The starting design is a helical minibinder of 94 residues, modelled against a DNA-binding protein from Deinococcus, or possibly one domain of it. Every structure and outcome described here comes from computational prediction, not from measurement.

The target sequence: MTTHSDYRFPSGEPVPPIMTVADVVRWLGISRDAVYDAIQTGDLPCRKLTRRQYLVTPQAVMAWLEPK

The starting design: SFLERIKRLLREGNSREAFRELARALEDLAEGTSTTTTEEVERAIAFFLRRNGTSPRDTRRYVRNYRAYRRNGQARMAAPIIIGIAARALRRAA

Computed backbone of the complex, before any changes:
């Protein structure tokens, strides 16, 4: 059985398996504009629902943060 | 000291080397193999972020969140978050 990442907000609450931009901001503490910028450049994989509504996985966020 | 080494590297313009040493220290803390204290690494994070254009308010928030993750036993998750934030700060400052 592989060890699953137990991702949590700073409050200690588990992050949802599908995150909005607001969830990413709350999780990382970075600005909303930084997240949108990463989405628009393609650096953060996401699913676009509507005009500024995006869904991302915590795994995609962590991959995005990996230093190059 | 580790903090003084990071400060020296940044003053010398060796920001990428300072980042690499900071990232290694954060990874070592997460793995429980660090010879540098948590407090000293946290101070080094703060200095690095401020030197690379992160506001005082954002710097305090990032360090506070990192400390919260460590207290909650989430150091392995927290390391790549703060390393990624630092890497981004370095890229934007360049």
């Amino acid at each position: 059985m592989t060890t699953h990442s137990d991702y949590r907000f700073p409050s200690g609450e588990p992050v949802p398996p599908i995150m909005t931009v607001a969830d990413v901001v709350r999780w990382l503490g970075i600005s909303r504009d930084a997240v949108y910028d990463a989405i628009q450049t393609g650096d953060l994989p996401c699913r676009k629902l509507t005009r500024r509504q995006y869904l991302v996985t915590p795994q995609a966020v962590m991959a995005w943060l990996e230093p190059k | 000291s580790f903090l003084e080494r990071i400060k020296r590297l940044l003053r010398e313009g060796n920001s990428r080397e300072a980042f690499r040493e900071l990232a290694r220290a954060l990874e070592d803390l997460a793995e429980g193999t660090s010879t540098t204290t948590t407090e000293e690494v946290e101070r080094a994070i703060a200095f690095f972020l401020r030197r690379n254009g992160t506001s005082p308010r954002d710097t305090r928030r990032y360090v506070r969140n990192y400390r919260a993750y460590r207290r909650n036993g989430q150091a392995r998750m927290a390391a790549p978050i703060i390393i990624g934030i630092a890497a981004r700060a370095l890229r934007r400052a360049a």

The binder meets the target mainly through two helices. From helix 4, Arg61 and Tyr62 lie against the target's loop at Gly29 and Ile30, while Asn65, Ala68 and Tyr69 gather around the target's Pro10. From helix 5, Met77, Pro80 and Ile81 cover a hydrophobic patch that includes the target's Trp27, Leu28 and Met62. Each trial mutates the best binder so far, called the parent sequence, and is compared with it.

Trial 1 makes R61M, Y62H and A68P in helix 4. Arg61 hydrogen-bonds to the backbone of target Gly29, Tyr62 rests on target Gly29 and Ile30, and Ala68 touches target Pro10. The result is a far poorer predicted binder, with no reliable placement on the target. Proline may disrupt the helix, though any of the three mutations could contribute.

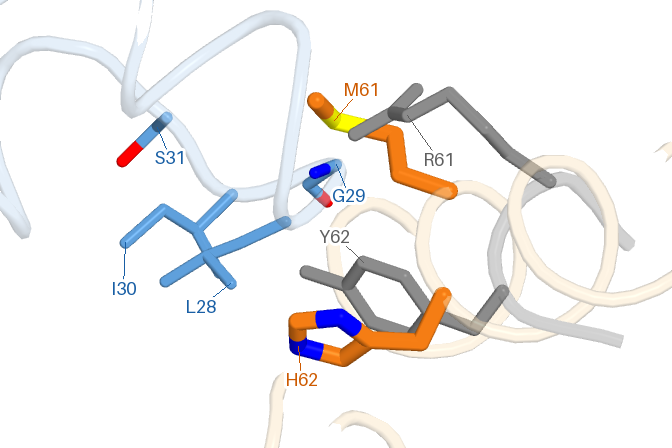
Y62H and R61M beside target Gly29 and Ile30, with old side chains in gray, new ones in orange and target residues in blue. These views use one predicted model apiece and draw its polar contacts as dashes; the description keeps to bonds found in a majority of the models.

Trial 2 tests N72Q in helix 4, where Asn72 only grazes the target's Pro10 and Gly12. Predicted affinity increases, and this becomes the parent sequence. Gln72 hydrogen-bonds to the backbone of target Pro10, although the binder's Gln74 eases away from target Arg8. The extra methylene probably lets the same amide group reach a backbone that was just too distant.

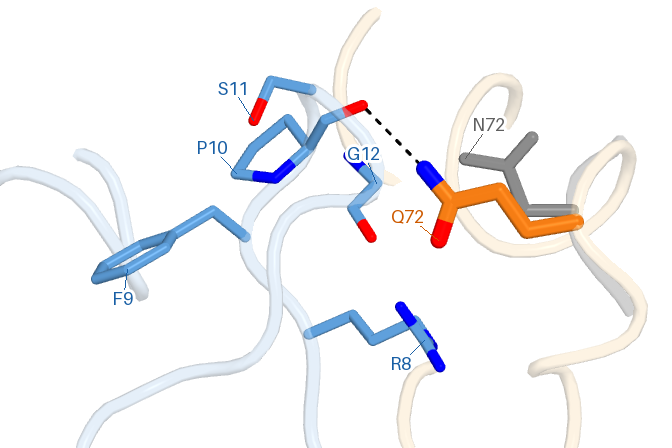
N72Q beside the target loop from Arg8 to Gly12.

Trial 3 pairs D58T in helix 4 with A87S in helix 5. Asp58 has no lasting target contact, and Ala87 brushes target Pro67. The calculation favors the pair, so both are carried forward. Ser87 settles against that proline, while Thr58 still has no steady partner. The closer fit may help, but so might removing a negative charge.

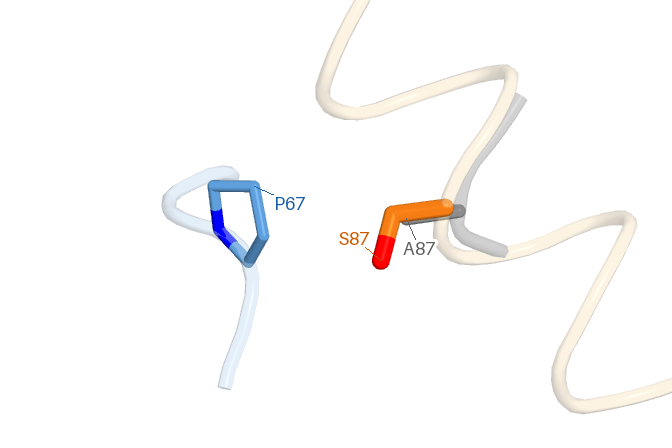
A87S next to target Pro67.

In trial 4, helix 5 receives Q74L and M77Q. Gln74 lightly touches target Asp6 and Arg8, and Met77 lies against target Tyr7 and Trp27. The predicted effect is neutral, and the parent sequence stays. Leu74 leans on target Arg8, while Gln77 keeps the tyrosine contact and bonds to that arginine's backbone. Losses may offset these gains: Ile81 leaves target Trp27, and Gln72 drops a bond that the parent sequence makes to the backbone of target Phe9.

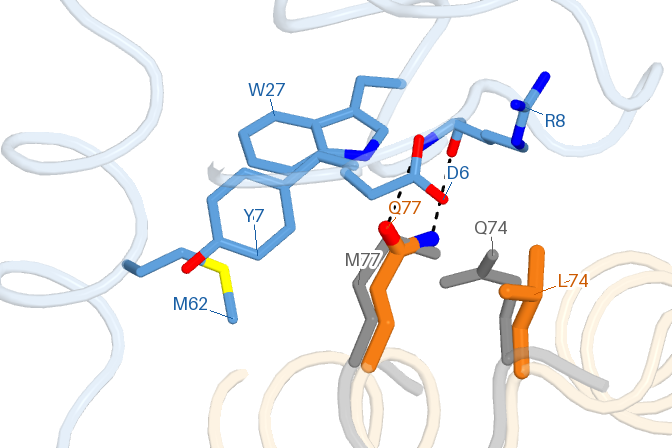
M77Q and Q74L with target Asp6, Tyr7, Arg8 and Trp27.

Trial 5 combines M77Q, again replacing the methionine on target Tyr7 and Trp27, with F2L, outside the interface in helix 1. Predicted affinity is about the same, and neither is kept. Gln77 hydrogen-bonds to target Trp27 and the backbone of target Arg8, but the same Ile81 and Gln72 contacts disappear. Glutamine seems to trade hydrophobic contact for polar contact at little net gain.

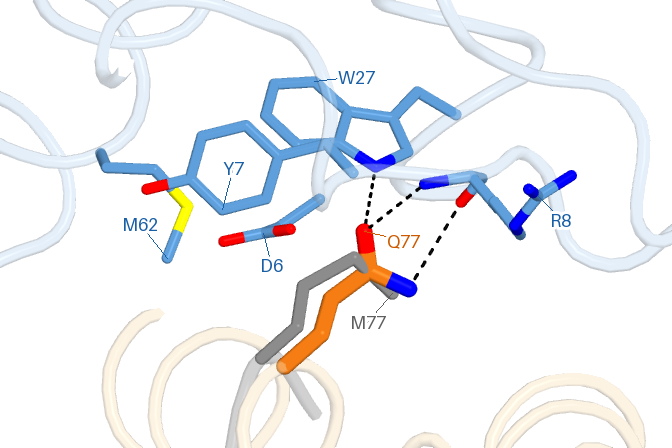
M77Q among target Tyr7, Arg8 and Trp27.

Trial 6 makes Q72E, changing the glutamine that bonds to the backbone of target Phe9 and Pro10. It is strongly disfavored by the calculation. Glu72 holds no steady contact with the target. Glutamate is nearly the same shape as glutamine but cannot donate a hydrogen bond, so the likely explanation is that this loop presents backbone carbonyls, which suit an amide and repel a carboxylate.

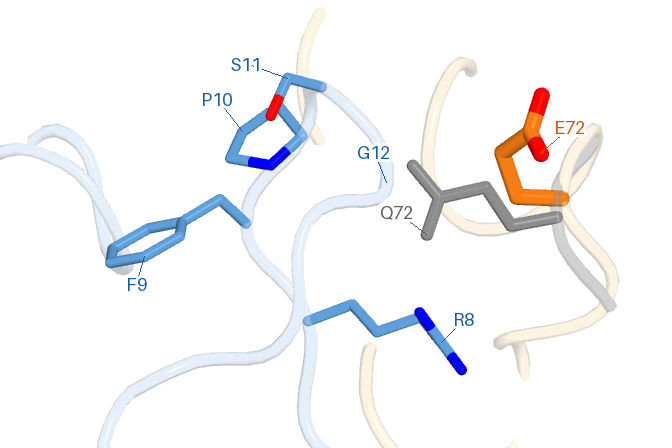
Q72E near target Phe9 and Pro10.

Trial 7 brings Q74E and I85V to helix 5. Gln74 skims target Asp6 and Arg8, and Ile85 sits against target Ile30. Predicted affinity decreases. Glu74 forms a salt bridge with target Arg8, but the shorter Val85 hardly reaches target Leu28 and Ile30. A charge pair at the rim may be poor compensation for lost hydrophobic contact, although neither mutation is tested alone.

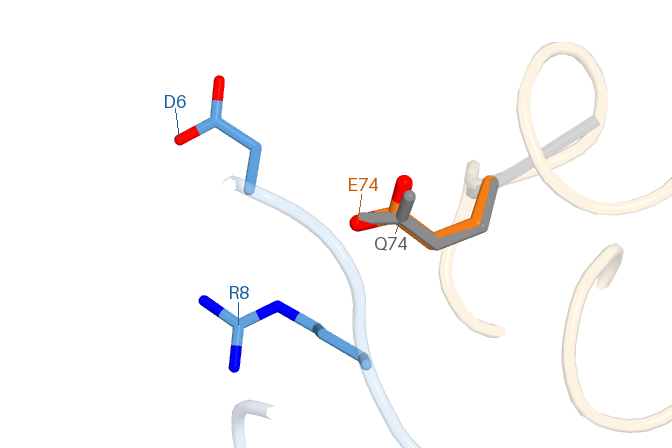
Q74E with target Asp6 and Arg8.

Trial 8 combines Q72L, M77I and R88E. Gln72 bonds to the target's Phe9 and Pro10 backbone, Met77 covers target Tyr7 and Trp27, and Arg88 in helix 5 grazes target Ala34 and Trp64. The predicted effect is strongly negative, and no dependable bound arrangement emerges. Losing the amide at binder position 72 is a plausible cause, but the other mutations may share the blame.

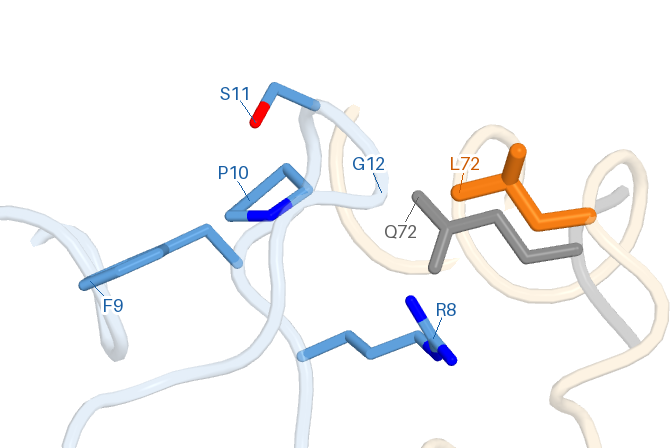
Q72L alongside target Phe9, Pro10 and Ser11.

Trial 9 tries A68E, at the alanine touching target Pro10. The calculation has no real preference, so the parent sequence stands. Glu68 still touches the proline, while Tyr69 gains a backbone bond to target Arg8 and Gln72 loses its bond to target Phe9. There appears to be room here for a longer, charged side chain.

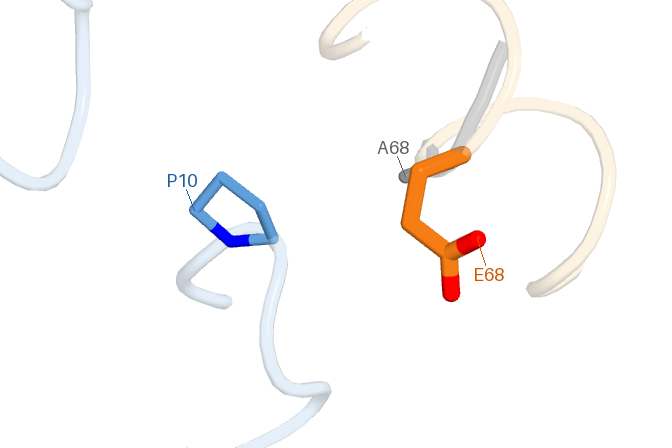
A68E beside target Pro10.

Trial 10 makes Y62F, A68M and Q72A. Tyr62 lies on target Gly29 and Ile30, Ala68 meets target Pro10, and Gln72 bonds to the backbone there. This is a much poorer predicted binder. Phe62 and Met68 preserve their predecessors' contacts, whereas Ala72 loses hold of the target. That points toward the missing glutamine, in line with Q72E, without isolating it.

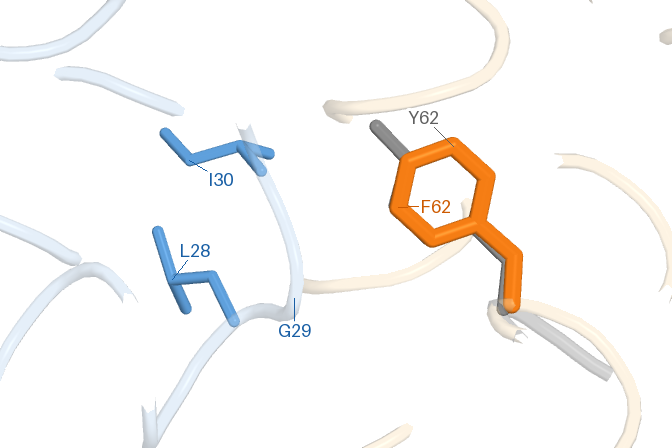
Y62F with target Leu28, Gly29 and Ile30.

Trial 11 introduces F19L, R61I and R88Q. Phe19 in helix 2 touches target Pro67, Arg61 bonds to the backbone of target Gly29, and Arg88 brushes target Ala34 and Trp64. Predicted affinity hardly moves, and the parent sequence is retained. Leu19 loses contact and Ile61 only skims the glycine, while Gln88 rests on target Trp64. Either the lost contacts matter little or the new one makes up for them.

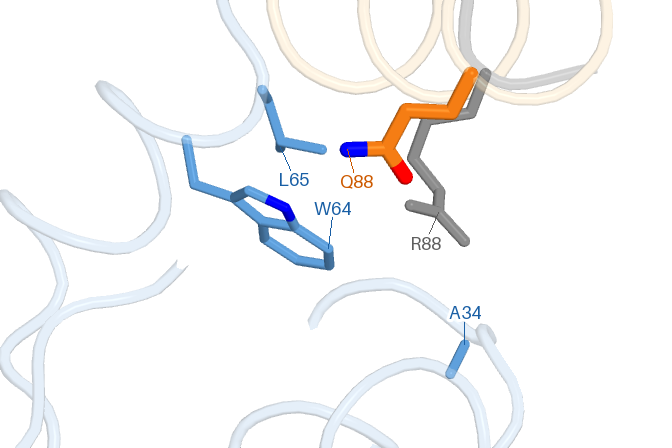
R88Q near target Ala34, Trp64 and Leu65.

Trial 12 joins R61T with I81M, replacing the arginine bonded to target Gly29 and the isoleucine nestled among target Trp27, Leu28 and Met62. The predicted effect is negligible, and neither is adopted. Thr61 scarcely reaches the glycine, Met81 keeps target Trp27 and Leu28 but not Met62, and Ile85 slips from target Ile30. Arg61 again looks dispensable, and another sizeable hydrophobic residue seems acceptable at binder position 81.

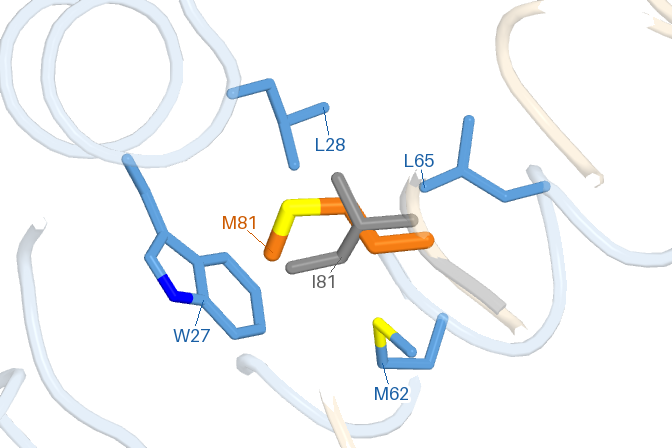
I81M with target Trp27, Leu28, Met62 and Leu65.

Trial 13 tests Y69D with M77Q. Tyr69 lies against target Phe9 and Pro10 and hydrogen-bonds to the backbone of target Trp27, while Met77 contacts target Tyr7 and Trp27. Predicted affinity decreases sharply. Asp69 makes no stable contact, and Gln77 merely brushes target Asp6 and Arg8. Since M77Q is tolerated in two earlier combinations, losing the tyrosine is the likelier cause: a short aspartate probably cannot span these two parts of the target.

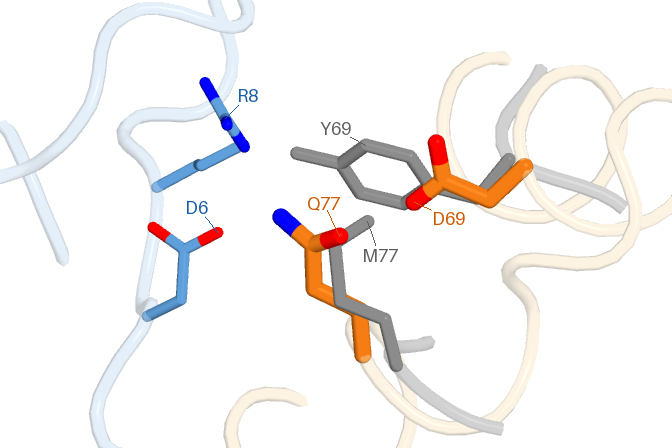
M77Q and Y69D with target Asp6 and Arg8, the old binder overlaid on the new pose.

Trial 14 makes R88I, at the arginine in glancing contact with target Ala34 and Trp64. The variant is a comparable predicted binder and is not carried forward. Ile88 lies against the tryptophan, as glutamine does in trial 11, which suggests that this contact alone adds little.

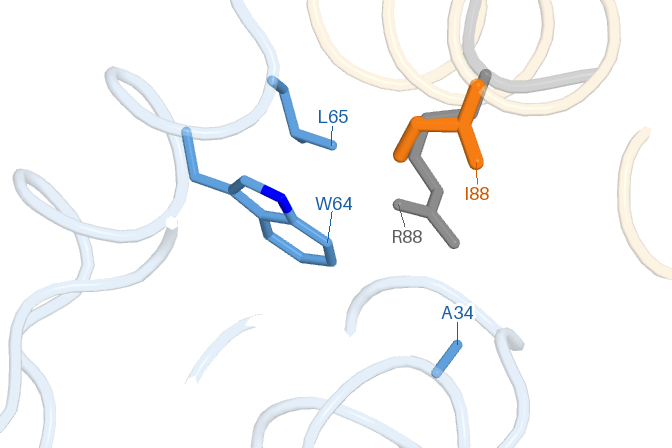
R88I beside target Ala34, Trp64 and Leu65.

Trial 15 combines L10A in helix 1, Y62I in helix 4 and I82V in helix 5. Of the old residues, only Tyr62 steadily touches the target, at Gly29 and Ile30. The predicted effect is positive, and all three enter the parent sequence. Ile62 keeps only the glycine contact, and Ala10 and Val82 remain off the interface. Nearby, Thr58 now meets target Ile30, Arg61 bonds to that residue's backbone, and Asn65 bonds to the backbone of target Arg26, although Gln72 lets go of target Phe9. The three smaller side chains may together let helix 4 settle differently against the target.

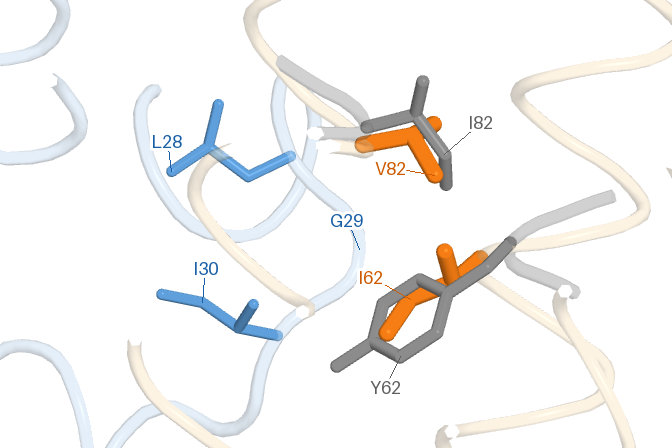
Y62I and I82V with target Leu28, Gly29 and Ile30.

Trial 16 pairs N65K with I83V. Asn65 touches target Pro10 and bonds to the backbone of target Arg26, while Ile83 in helix 5 rests on target Pro67. The calculation heavily disfavors the pair. Lys65 keeps those contacts and adds target Leu28 and Gly29, but Val83 hardly reaches its proline and Ile85 loses a contact with target Leu28. Crowding by lysine or looser contact along helix 5 could be responsible, though the contacts do not clearly explain so large a drop.

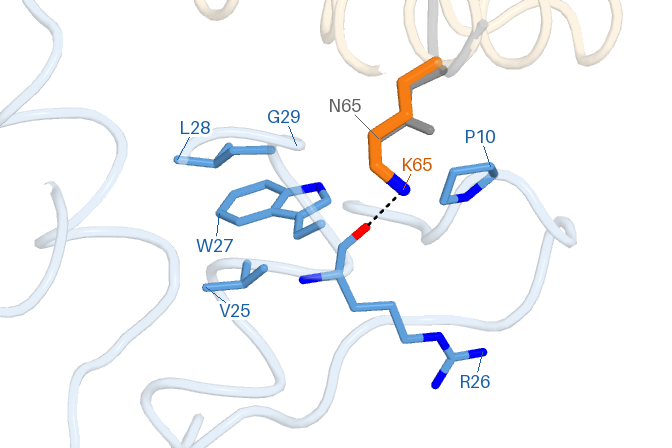
N65K among target Pro10, Arg26, Leu28 and Gly29.

Trial 17 makes E4R, N14R and S87A. The binder's Glu4, in helix 1, and Asn14, in a loop, have no regular target contact, while Ser87 touches target Pro67. Predicted affinity is essentially unchanged, so the parent sequence remains. Ala87 keeps the proline contact, and Arg88 loses a salt bridge that the parent sequence makes with target Asp43. Neither that bridge nor the serine hydroxyl appears essential in this combination.

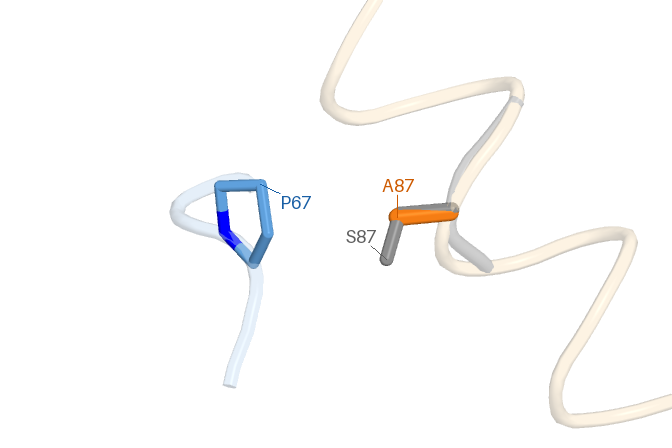
S87A next to target Pro67.

The best design overall comes from trial 15 and carries L10A, D58T, Y62I, N72Q, I82V and A87S. It is a far better predicted binder than the starting design, and its interface is modelled with confidence.

The final sequence: SFLERIKRLAREGNSREAFRELARALEDLAEGTSTTTTEEVERAIAFFLRRNGTSPRTTRRIVRNYRAYRRQGQARMAAPIVIGIASRALRRAA

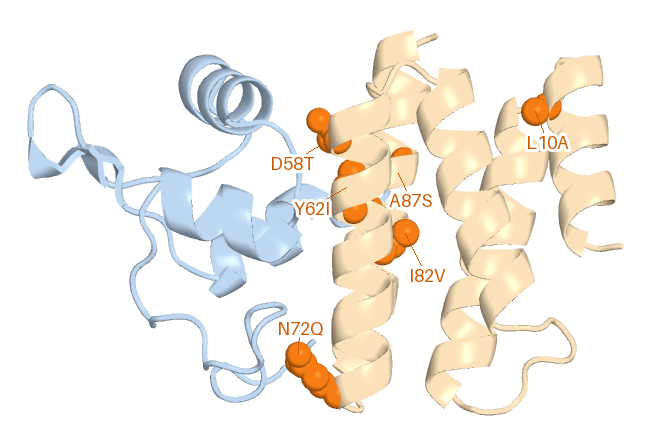
The whole final complex, with the target in pale blue, the binder in pale orange and side chains that differ from the start as orange spheres.

Against this target, the predictions favor a binder that hydrogen-bonds to exposed backbone with one helix and covers hydrophobic surface with the other. The clearest preference is glutamine at binder position 72, long enough to offer an amide to the backbone of target Pro10. Tyrosine at 69 also appears central, linking that loop to target Trp27. Elsewhere on helix 4, the favored set is Thr58, Ile62 and Asn65, around the target's Arg26 to Ile30, though each is tested only alongside other mutations.

On helix 5, the predictions favor substantial hydrophobic side chains: isoleucine or methionine at 81 for target Trp27 and Leu28, and isoleucines at 83 and 85 for target Pro67 and Ile30, respectively. Binder positions 61, 68, 77 and 88 accept some substitutions. The changes to avoid are glutamate at 72 and, judging from combined mutations, nonpolar residues there, aspartate at 69, proline at 68, lysine at 65 and valine at 83 or 85. An added contact or salt bridge does not by itself promise higher predicted affinity.